Biochemist: The target is a MATH domain-containing protein from Agaricineae, possibly just one domain of it, and the binder is a 65-residue minibinder.

Target: MHMGDLPDRSPHQPTELNSEELEPGMLYAVLTYRGDLASWNWGFFVSEPTTSPIGSSGTIFHVVSNNPGDEWKLDFEAMDVVSSPLVVTVVRLADVTFLGGYEEIVGKDSLLPIFKTVTIPAKASKQQLAEFSSRTWFLDAIFSLHDCGVLQCDDVWLLEREIRRCAFKAMEKYLENRGWTAYGSERCHSC

Starting design: MLTFDEFIKNNPDLREKLVEELLEMFQELLEDFEEDEDGEEDEDEFYEELERILEALDKRFEELQ

Computed backbone of the complex, before any changes:
């Protein structure tokens, strides 16, 4: 029973985490500056566990497009989140250690096949392409991860709202050139 | 991709555009706040956050001049 007579169904405020080091074996959302302050590049990140600080090496999974109107493609690459001048916020989504160690998690048989199932519109599909972004891909990927049992997310739109709120809360620090802020999601859970 | 600092240095008239982008993001979040029947988020706190963000943006432009 929350304050007074009703259960506490307070809006879930994201919990700020220690930004000096990420946790190995966790799947994160990473939002990076992409040329404006109203939208971001949305991706998934897993830290390599043997680096110091944790997060200074790892793998980002996201979609990229070279120019407006070009086709998007799934990309995965090495990333240093800790010292990146482009990262605005990092949001912890779920413990994924049940998939194995780092090499198994980011390898060909765990997350990557799931990400590859997410539809990316062809260039000829102008209406679909106009409505597509790294954010919409990210949310479709969350749904697929949930459906496969990698994480729990009951409402991807509430997760999307939470992550945008994190980016807004992180903006002051980012604009002050003090780096990114880490949060723990209240809308996404470990299985 | 250019860093935020590189982007402002290359685009000295960018500030009004960035302010508009921040206000757009704020309005979207404010609408989410107003639709949340169980909301504990203080609307005054939201406006205070926006003010601090806009001050940070102005300060960053001054530092990069």
């Amino acid at each position: 029973m929350h304050m007074g007579d009703l259960p506490d169904r307070s809006p879930h405020q994201p919990t700020e985490l220690n930004s000096e080091e990420l946790e190995p074996g966790m799947l994160y959302a990473v939002l990076t500056y992409r040329g404006d302050l109203a939208s971001w590049n949305w991706g998934f990140f897993v830290s390599e566990p043997t680096t110091s600080p944790i997060g200074s090496s790892g793998t980002i999974f996201h979609v990229v497009s070279n120019n407006p109107g070009d086709e998007w493609k799934l990309d995965f690459e090495a990333m240093d989140v800790v010292s990146s001048p482009l990262v605005v916020t990092v949001v912890r989504l779920a413990d994924v250690t049940f998939l194995g160690g780092y090499e198994e998690i980011v390898g060909k048989d765990s997350l990557l096949p799931i990400f590859k199932t997410v539809t990316i519109p062809a260039k000829a599909s102008k209406q679909q392409l106009a409505e597509f972004s790294s954010r919409t891909w990210f949310l479709d990927a969350i749904f697929s991860l949930h459906d496969c049992g990698v994480l729990q997310c009951d409402d991807v739109w509430l997760l999307e709202r939470e992550i945008r709120r994190c980016a807004f809360k992180a903006m002051e620090k980012y604009l002050e050139n003090r780096g990114w802020t880490a949060y723990g999601s209240e809308r996404c859970h470990s299985c | 991709m250019l860093t935020f600092d590189e982007f402002i240095k290359n685009n000295p008239d960018l500030r009004e555009k960035l302010v508009e982008e921040l206000l757009e993001m704020f309005q979207e979040l404010l609408e989410d706040f107003e639709e949340d029947e169980d909301g504990e988020e203080d609307e005054d706190e939201f406006y205070e956050e926006l003010e601090r963000i806009l001050e940070a943006l102005d300060k960053r432009f001054e530092e990069l001049q």

How does the binder sit?

Structural biologist: Its three helices lie against the target's loop from Y33 to W40 and its helical stretch from R161 to L175. Binder F4, L18 and L22 gather around target L37, while M25, F26, L29, F46, L50 and I53 surround target F168. Salt bridges to target R164, R165 and E172 flank this hydrophobic patch. All structures and outcomes here come from computational prediction and assessment of the interface, not from measurement.

Biochemist: With that design as the reference, what does T3L/F4E do?

Structural biologist: It gives a poorer predicted binder. Binder F4 nestles among target Y33, L37, Y174 and L175, whereas glutamate finds no steady partner. L3 loses threonine's contact with target P85 and L86, and the pose shifts. A charge probably suits that hydrophobic site badly, though either edit could contribute.

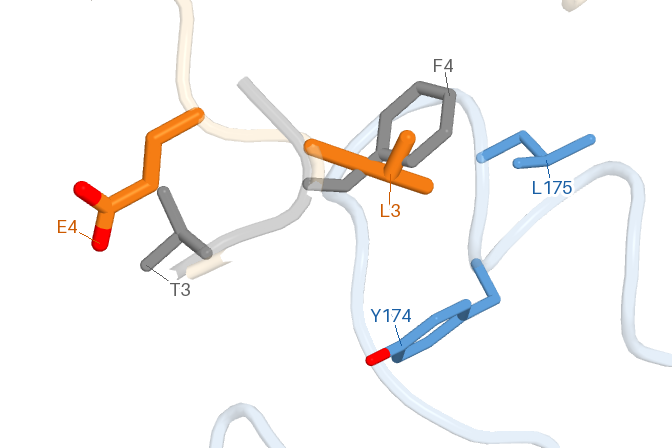
T3L/F4E near target Y174 and L175, with the old binder laid onto the new pose, old side chains gray, new ones orange and target residues blue. Here and below, any dashes link polar atoms that lie close in one sampled model; a bond that most other predictions lack is treated as absent in the text.

Biochemist: What about D32E/F33M?

Structural biologist: That pair is computed to be favorable and becomes the reference. Binder D32 forms a salt bridge with target R164, and the longer glutamate bridges to R161 as well. Binder position 33 has no steady target contact either way, so the added reach is the likelier explanation.

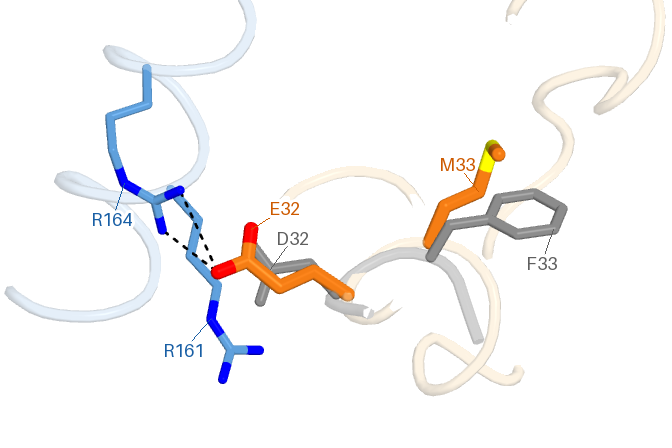
D32E/F33M with target R161 and R164.

Biochemist: And N11H/I53A?

Structural biologist: Predicted binding is about the same, so the reference stays. Binder position 11 remains off the interface. Alanine keeps target M171 but gives up isoleucine's contacts with F168 and E172. Binder E49 gains a salt bridge to target K169, while E32 loses its bridge to R161, so gains may offset losses.

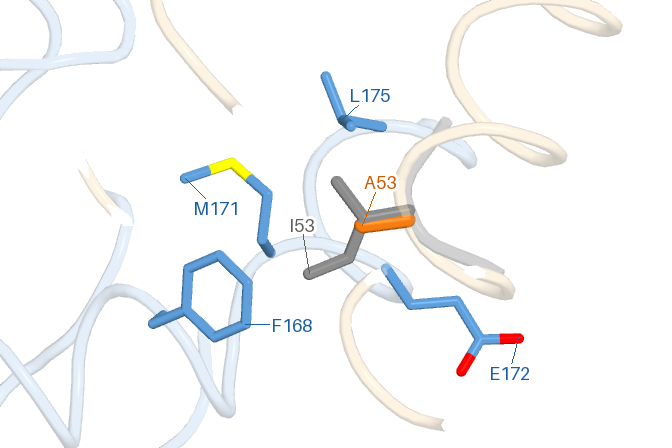
I53A with target F168, M171, E172 and L175.

Biochemist: How does F7L/L18Q/E28K fare?

Structural biologist: It is expected to hurt badly, and the binder adopts a different pose. Binder F7 had rested on target Y33, L18 on L37, and E28 had just grazed R164. None of the replacements makes steady contact. Putting polar glutamine in place of L37's hydrophobic partner is a plausible cause, but the edits aren't separated.

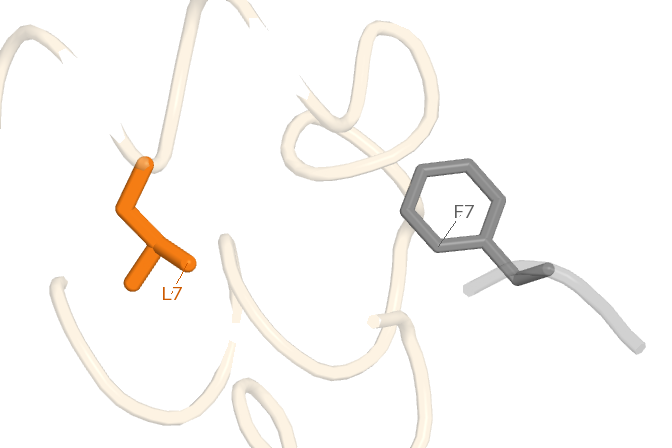
F7L, with the old binder laid onto the new pose and no target residue close enough to draw.

Biochemist: What happens with M1D/M25R/F26N?

Structural biologist: This is a far poorer predicted binder, with no reliable placement on the target. In the reference, binder M1 touches target R34, M25 lies against W40 and F168, and F26 also meets F168. Charged and polar replacements presumably spoil the packing around those aromatic rings.

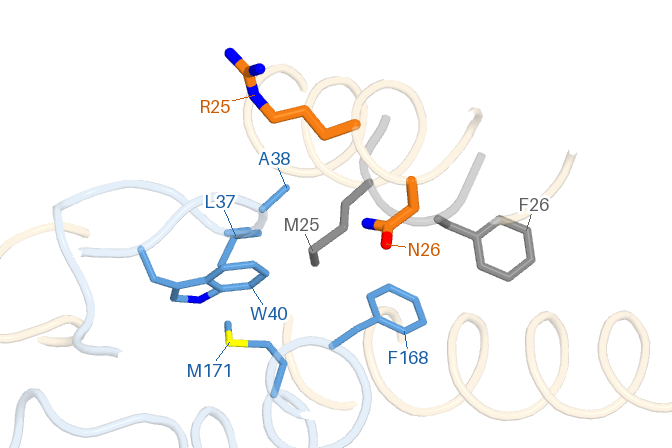
M25R/F26N with target L37, A38, W40, F168 and M171.

Biochemist: And F4Y/R52L?

Structural biologist: It is computed to be strongly unfavorable, and again the pose is uncertain. Tyrosine adds a hydroxyl to the ring that sits among target Y33, L37, Y174 and L175. Leucine cannot make binder R52's salt bridge to target E172. This round alone can't tell which matters more.

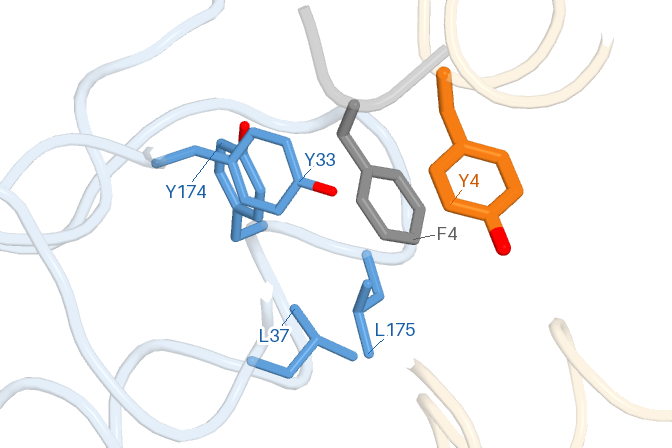
F4Y laid onto the earlier design's pose, with target Y33, L37, Y174 and L175.

Biochemist: What does F46L do alone?

Structural biologist: It is computed to be roughly neutral and isn't kept. Leucine meets target R165 and F168 just as phenylalanine does, so the ring appears dispensable. Binder E45 and E49 gain salt bridges to target K169, without a clear overall benefit.

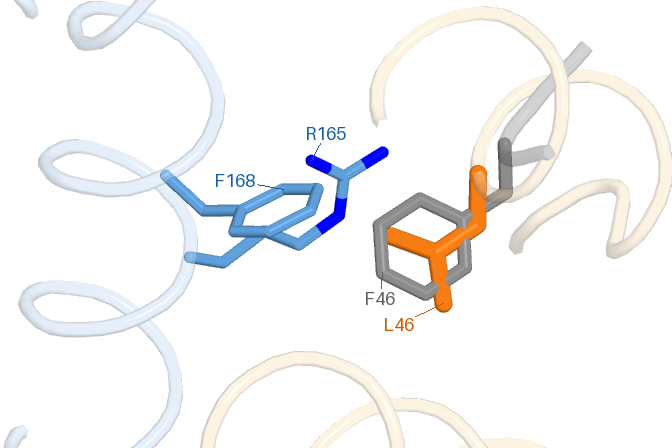
F46L with target R165 and F168.

Biochemist: How about T3K/E40S?

Structural biologist: Those edits are expected to hurt. Binder T3 fits against target P85 and L86, but lysine only brushes L86. Binder E40 lies against target S10, while serine scarcely reaches Q13. Binder M1 also loses target R34, suggesting a looser hold around the edges.

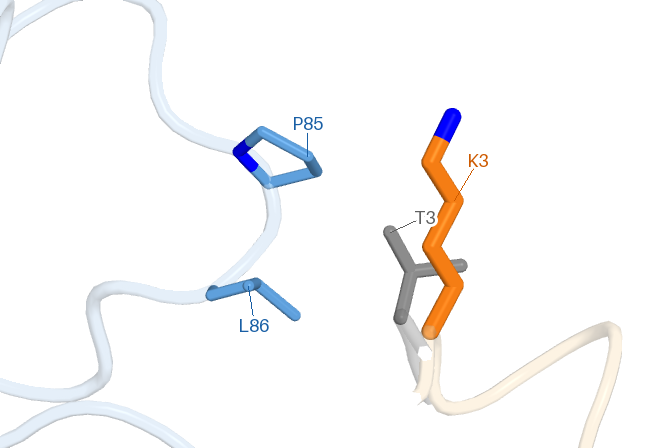
T3K with target P85 and L86.

Biochemist: And L18F/E21Q/E28Q?

Structural biologist: The result is a better predicted binder, and all three edits enter the reference. Binder E21 sat near the like charge of target D36. Glutamine removes that repulsion, keeps the hydrogen bond to target L37's backbone, and contacts D36, L37 and A38. Binder F18 still covers L37, and Q28 remains marginal at target R164. Charge relief is an attractive explanation, although it isn't isolated.

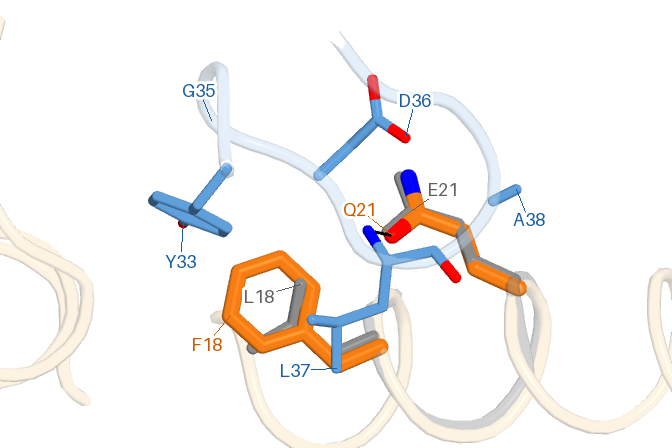
L18F/E21Q with target Y33, G35, D36, L37 and A38.

Biochemist: What comes of L22F/E41R?

Structural biologist: The combination is computed to be unfavorable. Binder F22 extends beyond target L37 to F168 and M171, but R41 loses glutamate's salt bridge to target R165 and its contact with Q13. A positive charge near R165 may cost more than the extra packing offers, or the ring may itself fit poorly.

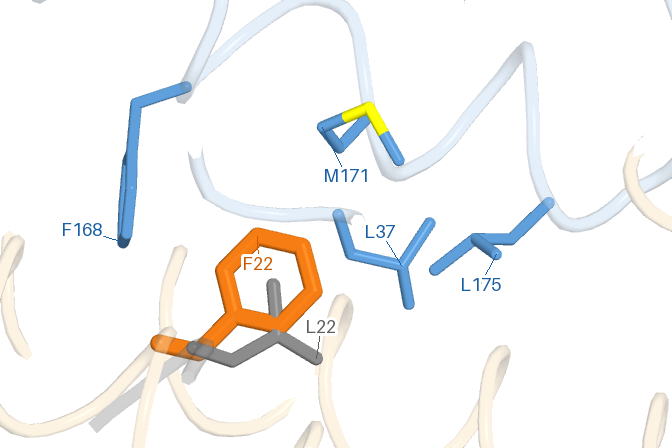
L22F with target L37, F168, M171 and L175.

Biochemist: What about Q21F/R60W?

Structural biologist: They make a poorer predicted binder. Binder F21 lies along target A38, S39 and W40, giving up glutamine's hydrogen bond to the L37 backbone. W60 trades target N177 for L175 and R178, and binder F4 loses L175. The new aromatic contacts apparently don't repay those losses.

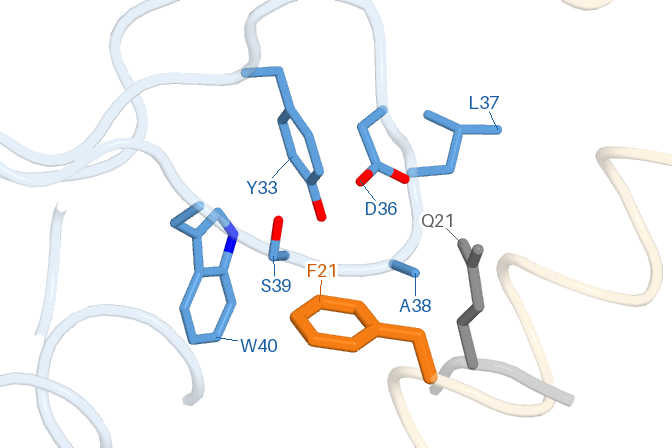
Q21F with target Y33, D36, L37, A38, S39 and W40.

Biochemist: And F46L/R60K?

Structural biologist: Little change in binding is predicted, so the reference stands. Binder L46 again preserves contact with target R165 and F168. Where R60 simply rested on target N177, lysine hydrogen-bonds to it and to the L175 backbone. Binder L29 loses target R164 and L57 loses L175, perhaps canceling the gain.

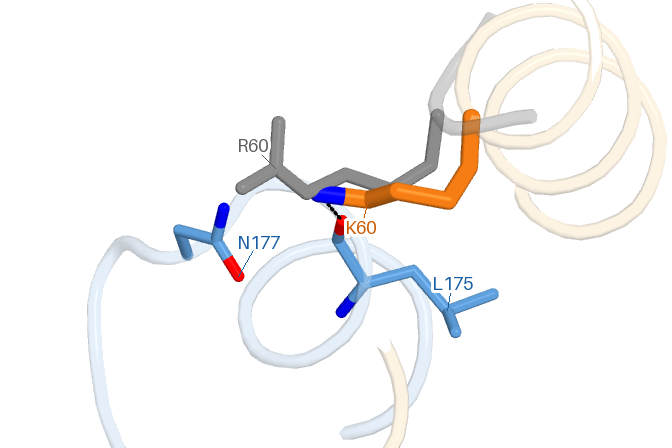
R60K with target L175 and N177.

Biochemist: What does F7V do?

Structural biologist: It is expected to help, and it is carried forward. Binder F7 by now only skims target Y33 and G35, whereas valine settles against Y33. Elsewhere, binder E41 gains a salt bridge to target K169 and E49 loses one to R165. The benefit belongs to this edit, perhaps because a compact, branched side chain fits more closely.

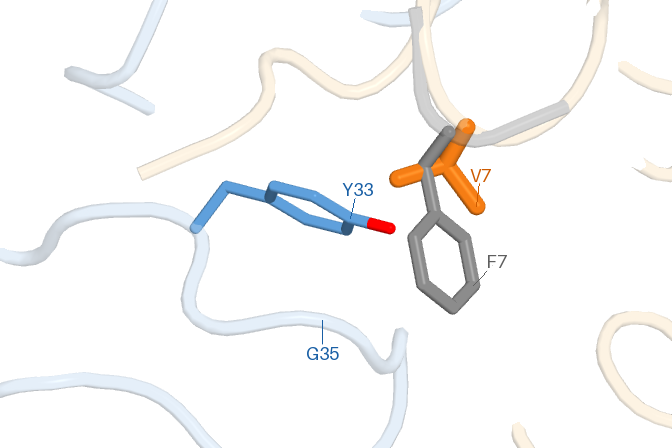
F7V with target Y33 and G35.

Biochemist: How does F4Y/I53G compare?

Structural biologist: It is computed to be about even and isn't adopted. Binder Y4 retains target Y33, Y174 and L175 but loses L37. Glycine gives up isoleucine's packing against target F168, M171 and E172, and the contacts don't explain why that costs so little. Since tyrosine is tolerated here, R52L becomes the stronger suspect in the earlier pairing, though the surrounding sequence differs.

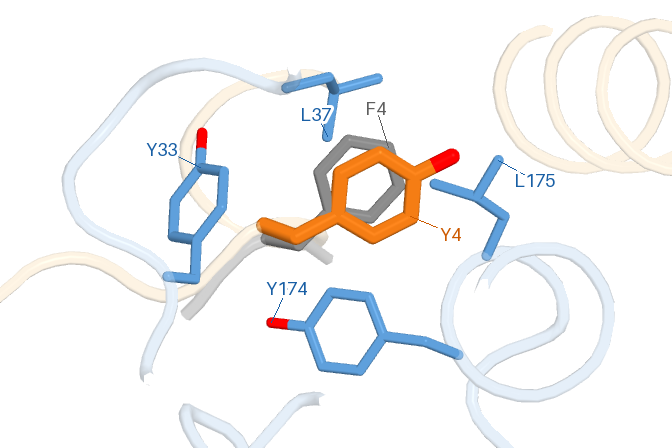
F4Y with target Y33, L37, Y174 and L175.

Biochemist: And L22F/F46H/I53A?

Structural biologist: That set is expected to hurt. Binder F22 leaves target L37 for F168 and M171. H46 exchanges packing on F168 for a hydrogen bond to target R165, and A53 makes only glancing contacts. Small residues were tolerated at binder position 53 before, so suspicion leans toward the other edits or their combination.

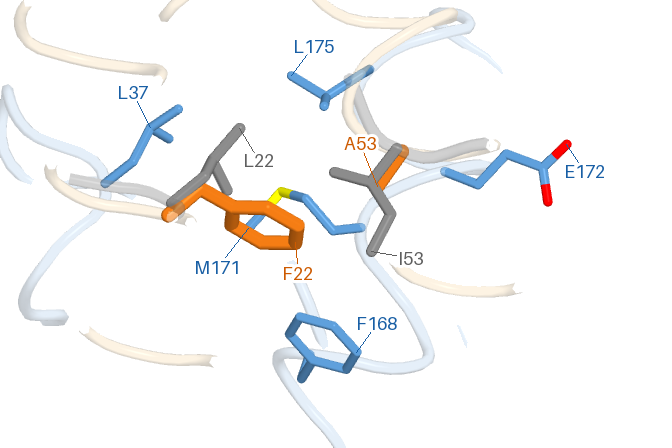
L22F/I53A with target L37, F168, M171, E172 and L175.

Biochemist: Which design comes out best overall?

Structural biologist: The one carrying F7V/L18F/E21Q/E28Q/D32E/F33M. It is a far better predicted binder than the start, with a confidently modelled interface.

Final design: MLTFDEVIKNNPDLREKFVEQLLEMFQQLLEEMEEDEDGEEDEDEFYEELERILEALDKRFEELQ

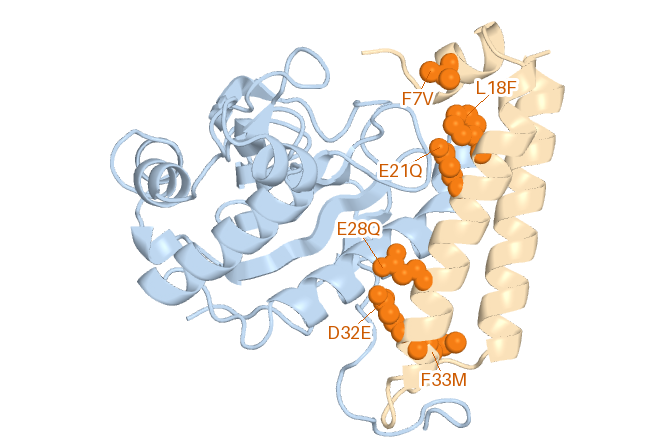
The whole final complex, with the target pale blue, the binder pale orange and side chains that differ from the start as orange spheres.

Biochemist: So what does this target want from a binder?

Structural biologist: The predictions favor a hydrophobic center with matched charges around it. On the binder, that means an aromatic ring at position 4, valine at 7 against target Y33, and F18 and L22 over target L37. Binder M25, F26, L29 and L50 cover target F168, helped by phenylalanine or leucine at 46. Position 53 tolerates smaller residues.

Around the rim, they favor binder Q21 beside target D36, E32 reaching target R161 and R164, E41 near target R165 and K169, and R52 opposite target E172. Binder T3 is worth keeping against target P85 and L86.

They disfavor designs with charged or strongly polar residues at binder positions 4, 18, 25 and 26, phenylalanine at 21 or 22, or no salt bridge from 41 or 52. Those warnings come from combined edits, so each is an inference. Extra contacts alone don't guarantee a better predicted binder.